# Minibinder substitutions against a Caenorhabditis DB domain protein

The target is the Domain of unknown function DB domain-containing protein from Caenorhabditis.

Target sequence: MNRLAIALVLPLLAMAATPNEKLKQCCATLKDADKECVDRFCDFNAISQANILNFMSTCGERGPTVGQMWDCASLRHNHEQCCINKGVSGECLKYCTAHKGAPSDYLNYAFCTENFNEIRDCFHEHLDKNEPFKKL

Starting binder sequence: HHHYTPEEFEEIEEILERKRKLFIAGFRYVYELIKHGHHHNEHAREILKGMIEVLKAQIEYLKKIDHPDADYVLIMAELLLLLIERVLAENQ

Predicted complex (target, then binder):
């Protein structure tokens, strides 16, 4: 009985982690990502409208780093409905359809970074309700 | 060490905000060129080459600005330059 109660409590405690803690848990599993980029940018407070281009420019040429960190933040979930509700529209919804992975042409859509706080908030809200991303 | 008056600080913020908006418009211009296939056009490619020269001058100006927002605007200019260089390097 005590082993069964412990098994139920431990998963519930893990689900109590903040979105930022869940993001960091996922980033810690990224063996192929650049460590400097993970240390600097794996934080919802460090990734913002003002910082997203710094993240992309610093880390964009470092192998799978941006894509893997994007998956950690977005859970590869389709955030289109949340983004529309927050006023993101048109071509900038490409940042929201994260079920297709990181946008491969993020420089081509850099004008959308004016909406990035709304997009980030969608990622944050969703991660609050879900387990950290697990790359298989 | 340079200390701006409140008026100078605000003037620099306004300049940086205008440049930020200009660089966003530049990103949108390049997006529209690619979307409509016009980035292969010789006239459009000459415009893009001219934008590179303007951006190089803007980058040098921004590097000299001692203001919290200047690094963000500088990164935007550098990325727009990178995007344009990538577009010009693309095969037809």
């Amino acid at each position: 009985m005590n082993r069964l109660a412990i098994a139920l409590v431990l998963p519930l405690l893990a689900m109590a982690a903040t979105p930022n803690e869940k993001l960091k848990q996922c980033c810690a599993t990224l063996k192929d990502a650049d460590k400097e980029c993970v240390d600097r940018f794996c934080d919802f407070n460090a990734i913002s409208q003002a910082n997203i281009l710094n993240f992309m420019s610093t880390c964009g040429e470092r192998g799978p780093t941006v894509g893997q960190m994007w998956d950690c933040a977005s859970l590869r979930h389709n955030h289109e409905q949340c983004c529309i509700n927050k006023g993101v529209s048109g071509e900038c919804l490409k940042y929201c359809t994260a079920h297709k992975g990181a946008p491969s042409d993020y420089l081509n859509y850099a004008f959308c970074t004016e909406n990035f706080n709304e997009i980030r908030d969608c990622f944050h809200e969703h991660l609050d309700k879900n387990e950290p991303f697990k790359k298989l | 060490h340079h200390h701006y008056t409140p008026e100078e600080f605000e003037e620099i913020e306004e300049i940086l905000e205008r440049k930020r908006k200009l660089f966003i418009a530049g990103f949108r211009y390049v997006y529209e060129l690619i979307k409509h296939g016009h980035h292969h056009n010789e006239h459009a490619r000459e415009i893009l080459k001219g934008m590179i020269e303007v951006l190089k001058a803007q980058i040098e100006y921004l590097k000299k600005i001692d203001h919290p927002d200047a690094d963000y605007v500088l990164i935007m200019a550098e990325l727009l330059l990178l995007l344009i260089e990538r577009v010009l390097a693309e095969n037809q």

All structures and changes in binding described here are computed predictions, with no measurement to confirm them.

## Y31→T + I75→Y

In the starting binder, the first reference, Y31 on helix 1 rests against target E91, Y109 and F111, while I75 on helix 3 meets target L53 and N54. Replacing both is predicted to diminish binding greatly. The variant cannot be placed reliably on the target, so neither the lost ring at 31 nor the added bulk at 75 can be singled out.

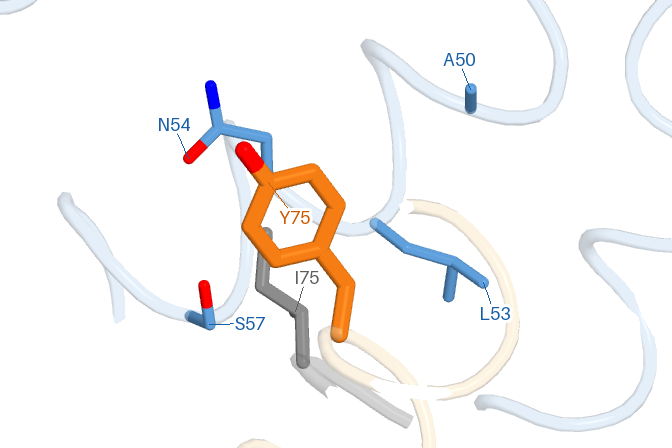
I75→Y, with the old side chain in gray, the new one in orange, and target A50, L53, N54 and S57 in blue. The close-ups each come from a single predicted structure, whose polar contacts are dashed; the text counts only contacts that most of the models share.

## F27→I + I75→L

Binder F27, on helix 1, lies against target A110 and F111, and I75 touches target L53 and N54. Predicted binding is far weaker after the two substitutions. No dependable model of the complex emerges, leaving no contacts to explain the drop.

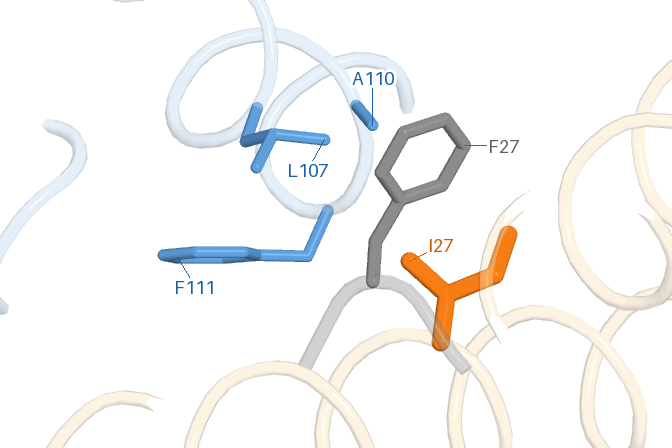
F27→I beside target L107, A110 and F111.

## Y31→F + L83→Y

This variant removes the hydroxyl from Y31, next to target E91, Y109 and F111, and replaces L83, which touches target L107 from helix 3. The pair is predicted to boost binding greatly and becomes the reference.

F31 keeps target E91 and F111 and trades Y109 for N108. Y83 retains target L107 while touching and hydrogen bonding to N108, and binder R86 gains a salt bridge to target D105. Engaging N108 from both helices may help, although the substitutions' separate contributions are unknown.

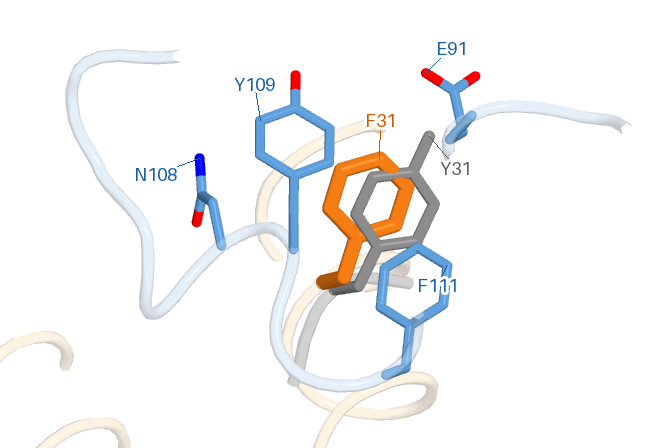
Y31→F among target E91, N108, Y109 and F111.

## I75→L

In the new reference, binder I75 only grazes target L53 and N54. Leucine gives stronger predicted binding and is carried forward.

L75 settles against both residues. Binder Y72 also gains contacts with target N51 and N54 and a hydrogen bond to the L53 backbone. Moving the side chain's branch one carbon outward probably improves the fit without adding volume. This also points to F27→I as the likelier liability in the earlier pair, though the background differed.

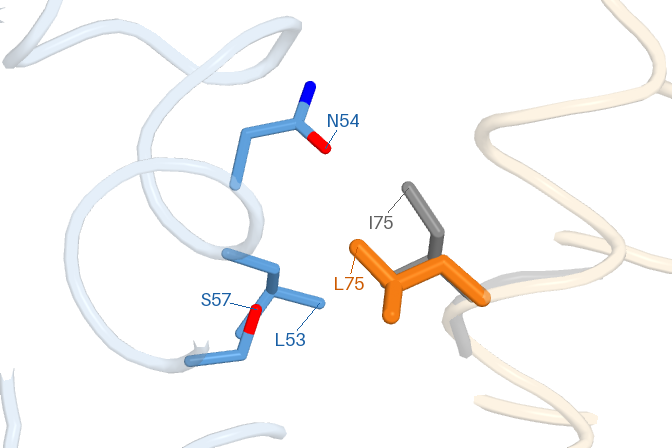
I75→L facing target L53, N54 and S57.

## R28→K + F31→L

Binder R28 and F31 both lean on target F111, with F31 also reaching target E91 and N108. With lysine and leucine in their places, predicted binding is much weaker.

Both still touch F111, but L31 loses E91, and binder R86 switches its salt bridge from target D105 to E61. Leucine may cover this patch less well than a flat ring, though the lysine could also contribute.

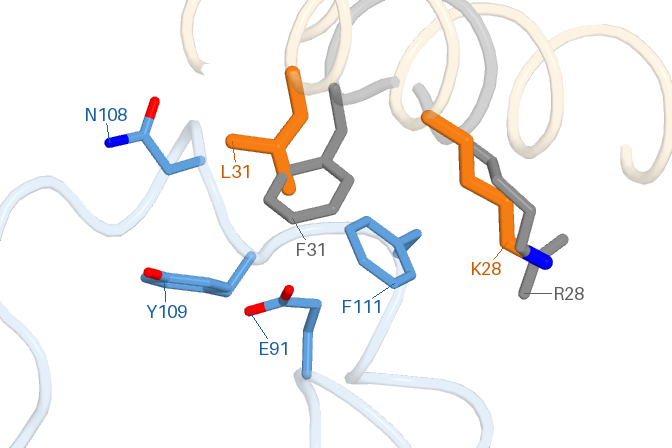
R28→K + F31→L near target E91, N108, Y109 and F111.

## L79→Y + Y83→H

Binder L79 spans target L53, S57 and L107, while Y83 touches target L107 and hydrogen bonds to N108. Changing both is predicted to diminish binding sharply.

Y79 loses target L53, and H83 keeps its neighbours without the hydrogen bond. Binder R86 also parts from target D105, and binder Y72 from target N51. Tyrosine may be too bulky at 79, and histidine too short at 83.

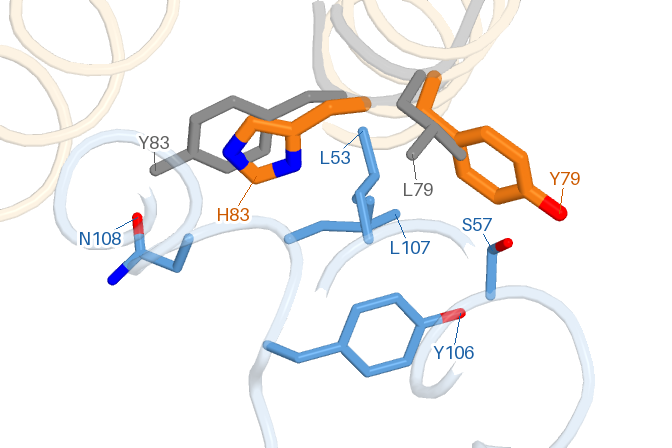
L79→Y + Y83→H with target L53, S57, Y106, L107 and N108.

## I24→R + F31→L

Binder I24 sits on helix 1 against target F111 and E114, and F31 contacts target E91, N108 and F111. Predicted binding falls far below that of the reference.

R24 forms a salt bridge with target E114, but L31 again loses target E91. The new charge pair is evidently not enough, perhaps because burying charge means giving up water. F31→L is a recurring suspect, but is not tested alone.

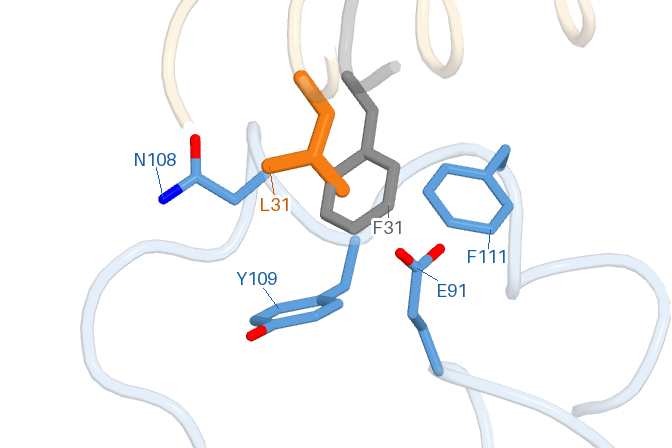
F31→L beside target E91, N108, Y109 and F111.

## L82→F + Y83→F

Binder L82 and Y83 share target L107, and Y83 also hydrogen bonds to target N108. Two phenylalanines here are predicted to diminish binding severely. The modelled placement is too uncertain to interpret. Phenylalanine cannot make a side-chain hydrogen bond at 83, but crowding at 82 is also plausible.

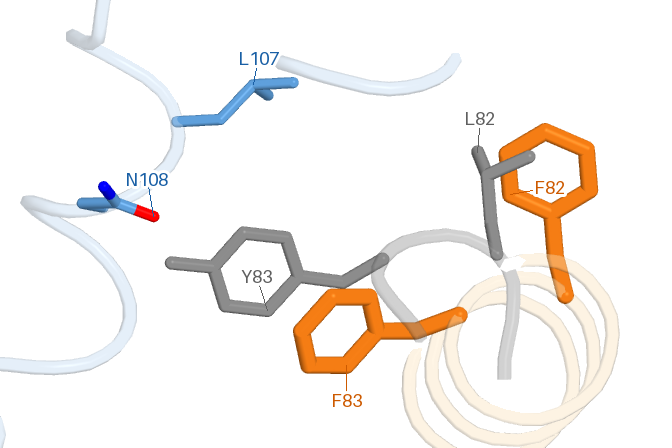
L82→F + Y83→F next to target L107 and N108.

## L79→M

A longer, unbranched side chain replaces binder L79, which nestles among target L53, S57 and L107. Predicted binding is weaker.

M79 keeps all of these and adds target Y106, while binder M76 picks up target L53, so the contacts do not explain the loss. One possibility is that flexible methionine costs more to hold in place than leucine.

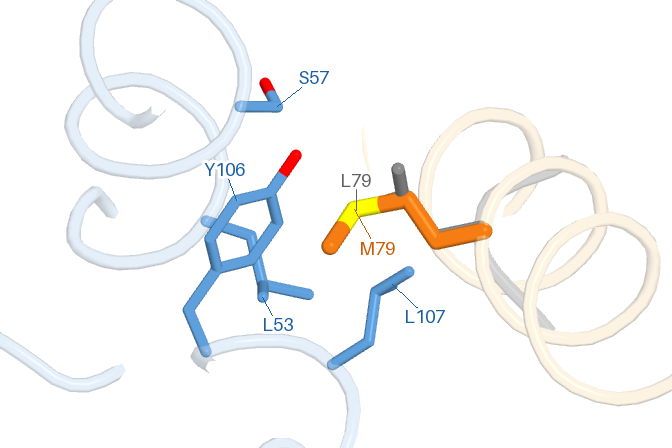
L79→M among target L53, S57, Y106 and L107.

## R28→K + L75→M

Binder R28 touches target F111, and L75 fits against target L53 and N54. These two conservative substitutions leave predicted binding far weaker.

K28 and M75 have the same partners as before, giving no visible cause. The shape of arginine's flat tip or leucine's branched end may matter more than simply being in reach.

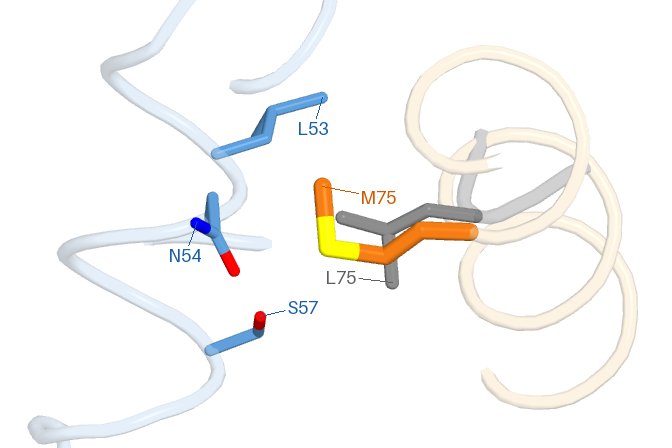
L75→M facing target L53, N54 and S57.

## Y72→I + L75→F

Binder Y72, on helix 3, hydrogen bonds to the backbone of target Q49 and L53 and lies along A50, N51, L53 and N54. Binder L75 shares the last two. The variant is predicted to diminish binding greatly.

I72 merely brushes target A50. F75 keeps the leucine's partners, but binder L79 loses target S57. Losing the tyrosine's backbone bonds is a likely cost, possibly compounded by the larger residue at 75.

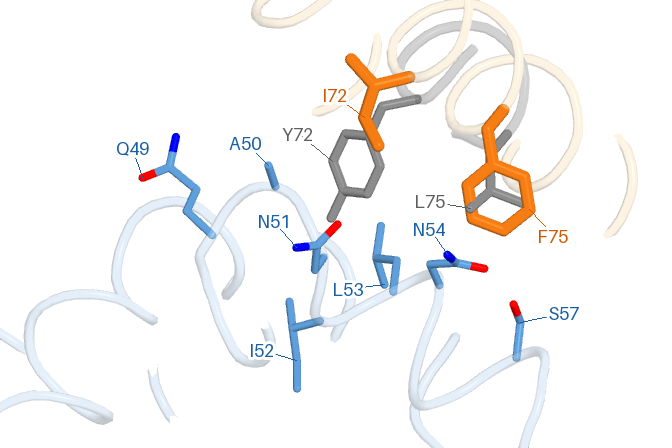
Y72→I + L75→F along target Q49 through N54 and S57.

## R28→V + F31→V

Valines replace binder R28, which contacts target F111, and F31, which contacts target E91, N108 and F111. Much weaker binding is predicted.

Both still reach F111, but V31 misses E91, and binder K35 loses its salt bridge to that glutamate. Short, β-branched valine probably covers less surface and also suits a helix poorly.

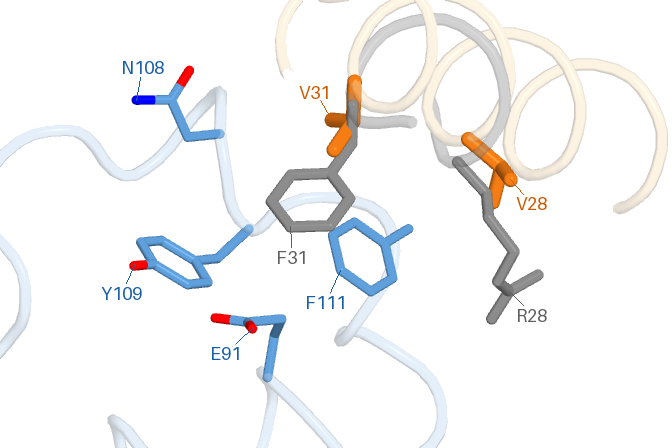
R28→V + F31→V near target E91, N108, Y109 and F111.

## I24→V + R86→W

Binder I24 meets target F111 and E114, while R86 on helix 3 pairs with target D105. Predicted binding drops steeply with these substitutions.

V24 keeps both partners, whereas W86 finds no lasting contact. The missing salt bridge is the more visible explanation, though the smaller valine may also fit more loosely.

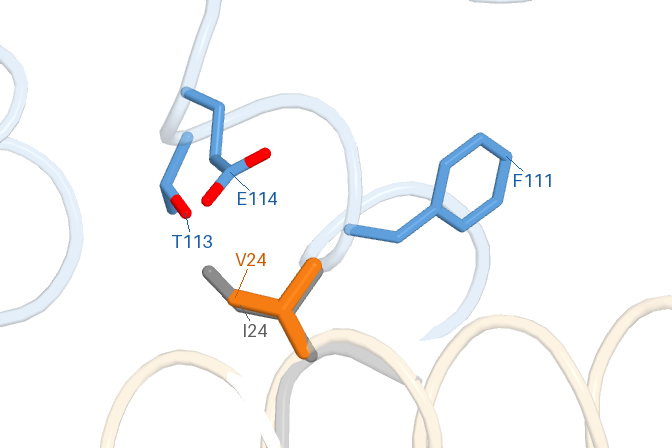
I24→V beside target F111, T113 and E114.

## R45→K

Binder R45 lies on helix 2 and has no consistent contact with the target. Predicted binding is essentially unchanged, and the reference keeps arginine. K45 likewise stays out of the interface, which probably explains why this charge-preserving swap is tolerated.

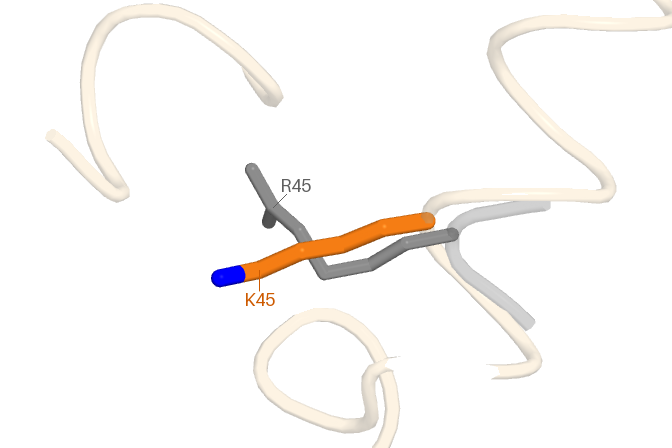
R45→K, with no target residue near enough to draw.

## L79→D

This substitution puts a negative charge where binder L79 touches target L53, S57 and L107. It is predicted to diminish binding greatly.

D79 retains only target L107, although binder M76 gains target L53. A short carboxylate is probably a poor match for a site between two leucines, where it sheds water without finding an opposite charge.

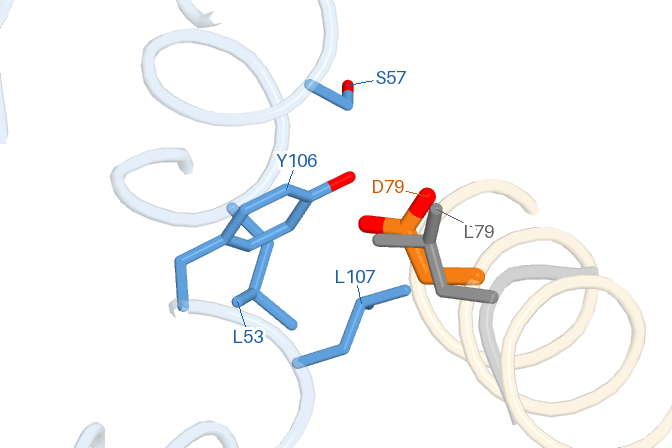
L79→D among target L53, S57, Y106 and L107.

## Y72→F + L75→F

Binder Y72, bonded to the backbone of target Q49 and L53, loses only its hydroxyl, while L75 gains a ring beside target L53 and N54. Predicted binding is far weaker.

F72 touches only target A50 and makes neither hydrogen bond, while F75 adds target S57. A ring alone seems insufficient at 72, but both variants that replace Y72 also carry L75→F, so the effects cannot be separated.

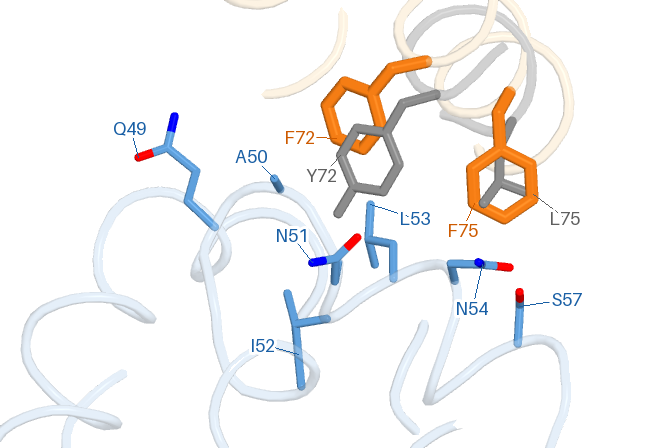
Y72→F + L75→F along target Q49 through N54 and S57.

## F31→H + L81→I

Binder F31 rests on target E91, N108 and F111, whereas L81 on helix 3 has no regular target partner. Together the substitutions are predicted to boost binding, and both enter the reference.

H31 still lies against target E91 and F111, and now hydrogen bonds to E91 and to the side chain and backbone of N108. Binder I81 stays off the interface, and binder E32 comes near the like-charged target E91. A ring that also satisfies polar neighbours plausibly explains the gain, though an indirect effect of I81 cannot be excluded.

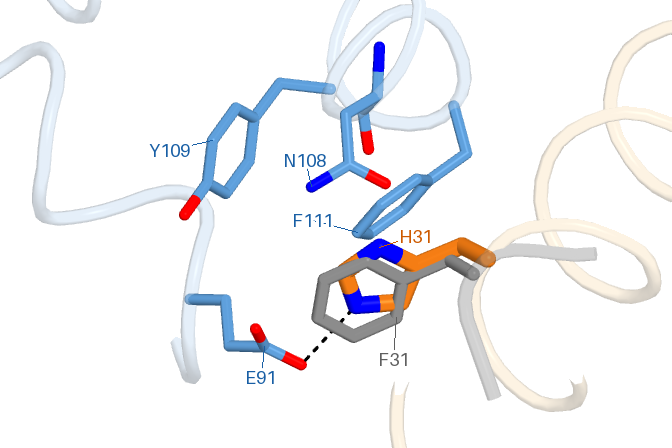
F31→H among target E91, N108, Y109 and F111.

## R28→F + H31→F

Phenylalanine replaces both binder R28, next to target F111, and H31, which hydrogen bonds to target E91 and N108. Predicted binding is weaker than for the reference.

Both rings touch F111, and binder E32 no longer sits close to E91, but the hydrogen bonds are gone. This fits a preference for histidine at 31 while leaving the effect of F28 unresolved.

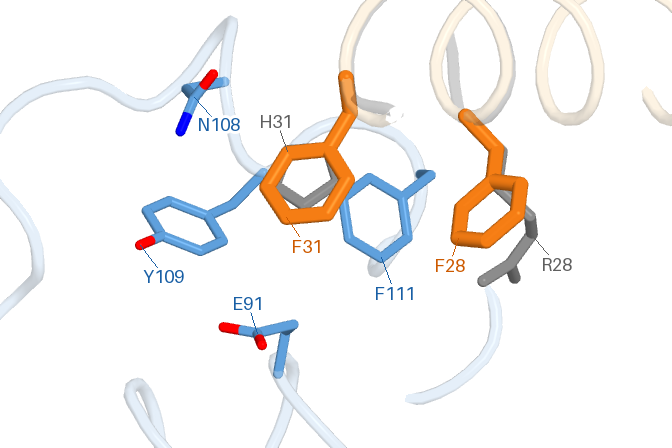
R28→F + H31→F near target E91, N108, Y109 and F111.

## F27→W

This variant enlarges the ring of binder F27, which covers target A110 and F111. Predicted binding stays about level, and F27 is retained.

W27 keeps target A110 and hydrogen bonds to the backbone of target L107, but gives up F111. Binder H31 gains target Y109. The gains and the loss may roughly cancel.

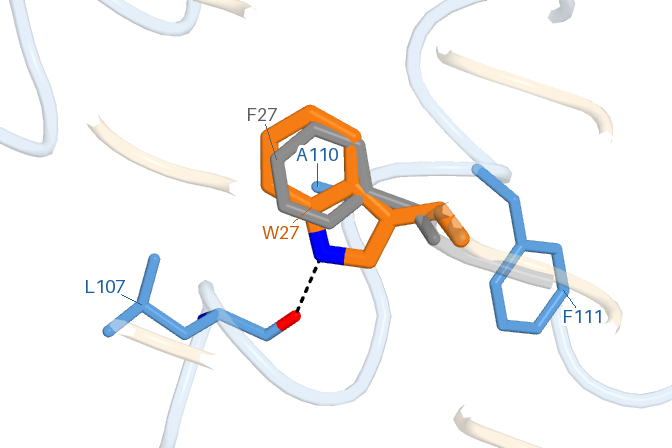
F27→W beside target L107, A110 and F111.

## Y31→H + I75→L + L81→I + L83→Y

The best design overall carries these four substitutions. Its predicted binding is far stronger than that of the starting binder, and its interface is modelled with confidence.

Final binder sequence: HHHYTPEEFEEIEEILERKRKLFIAGFRYVHELIKHGHHHNEHAREILKGMIEVLKAQIEYLKKIDHPDADYVLLMAELLILYIERVLAENQ

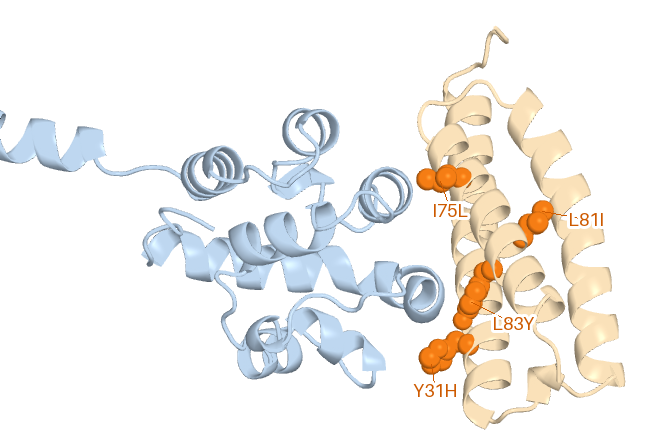
The final complex, with the target in pale blue, the binder in pale orange, and side chains that differ from the start as orange spheres.

On binder helix 1, the predictions favor surrounding target F111 with I24, R28 and rings at 27 and 31. Phenylalanine and tryptophan serve about equally at 27. At 31, the best design uses histidine to hydrogen bond with target E91 and N108.

On helix 3, they favor tyrosine at 72 for the backbone of target Q49 and L53, and tyrosine at 83 for target N108. Leucines at 75, 79 and 82 cover target L53 and L107. Binder R20, K35 and R86 supply positive partners for target E114, E91 and D105, respectively.

The clearest substitutions to avoid are aspartate and methionine at 79, each unfavorable alone. With less certainty about individual causes, the predictions also disfavor combinations that remove the rings at 27 or 31, replace R28 or R86, strip the hydroxyls from 72 or 83, or enlarge the interface leucines.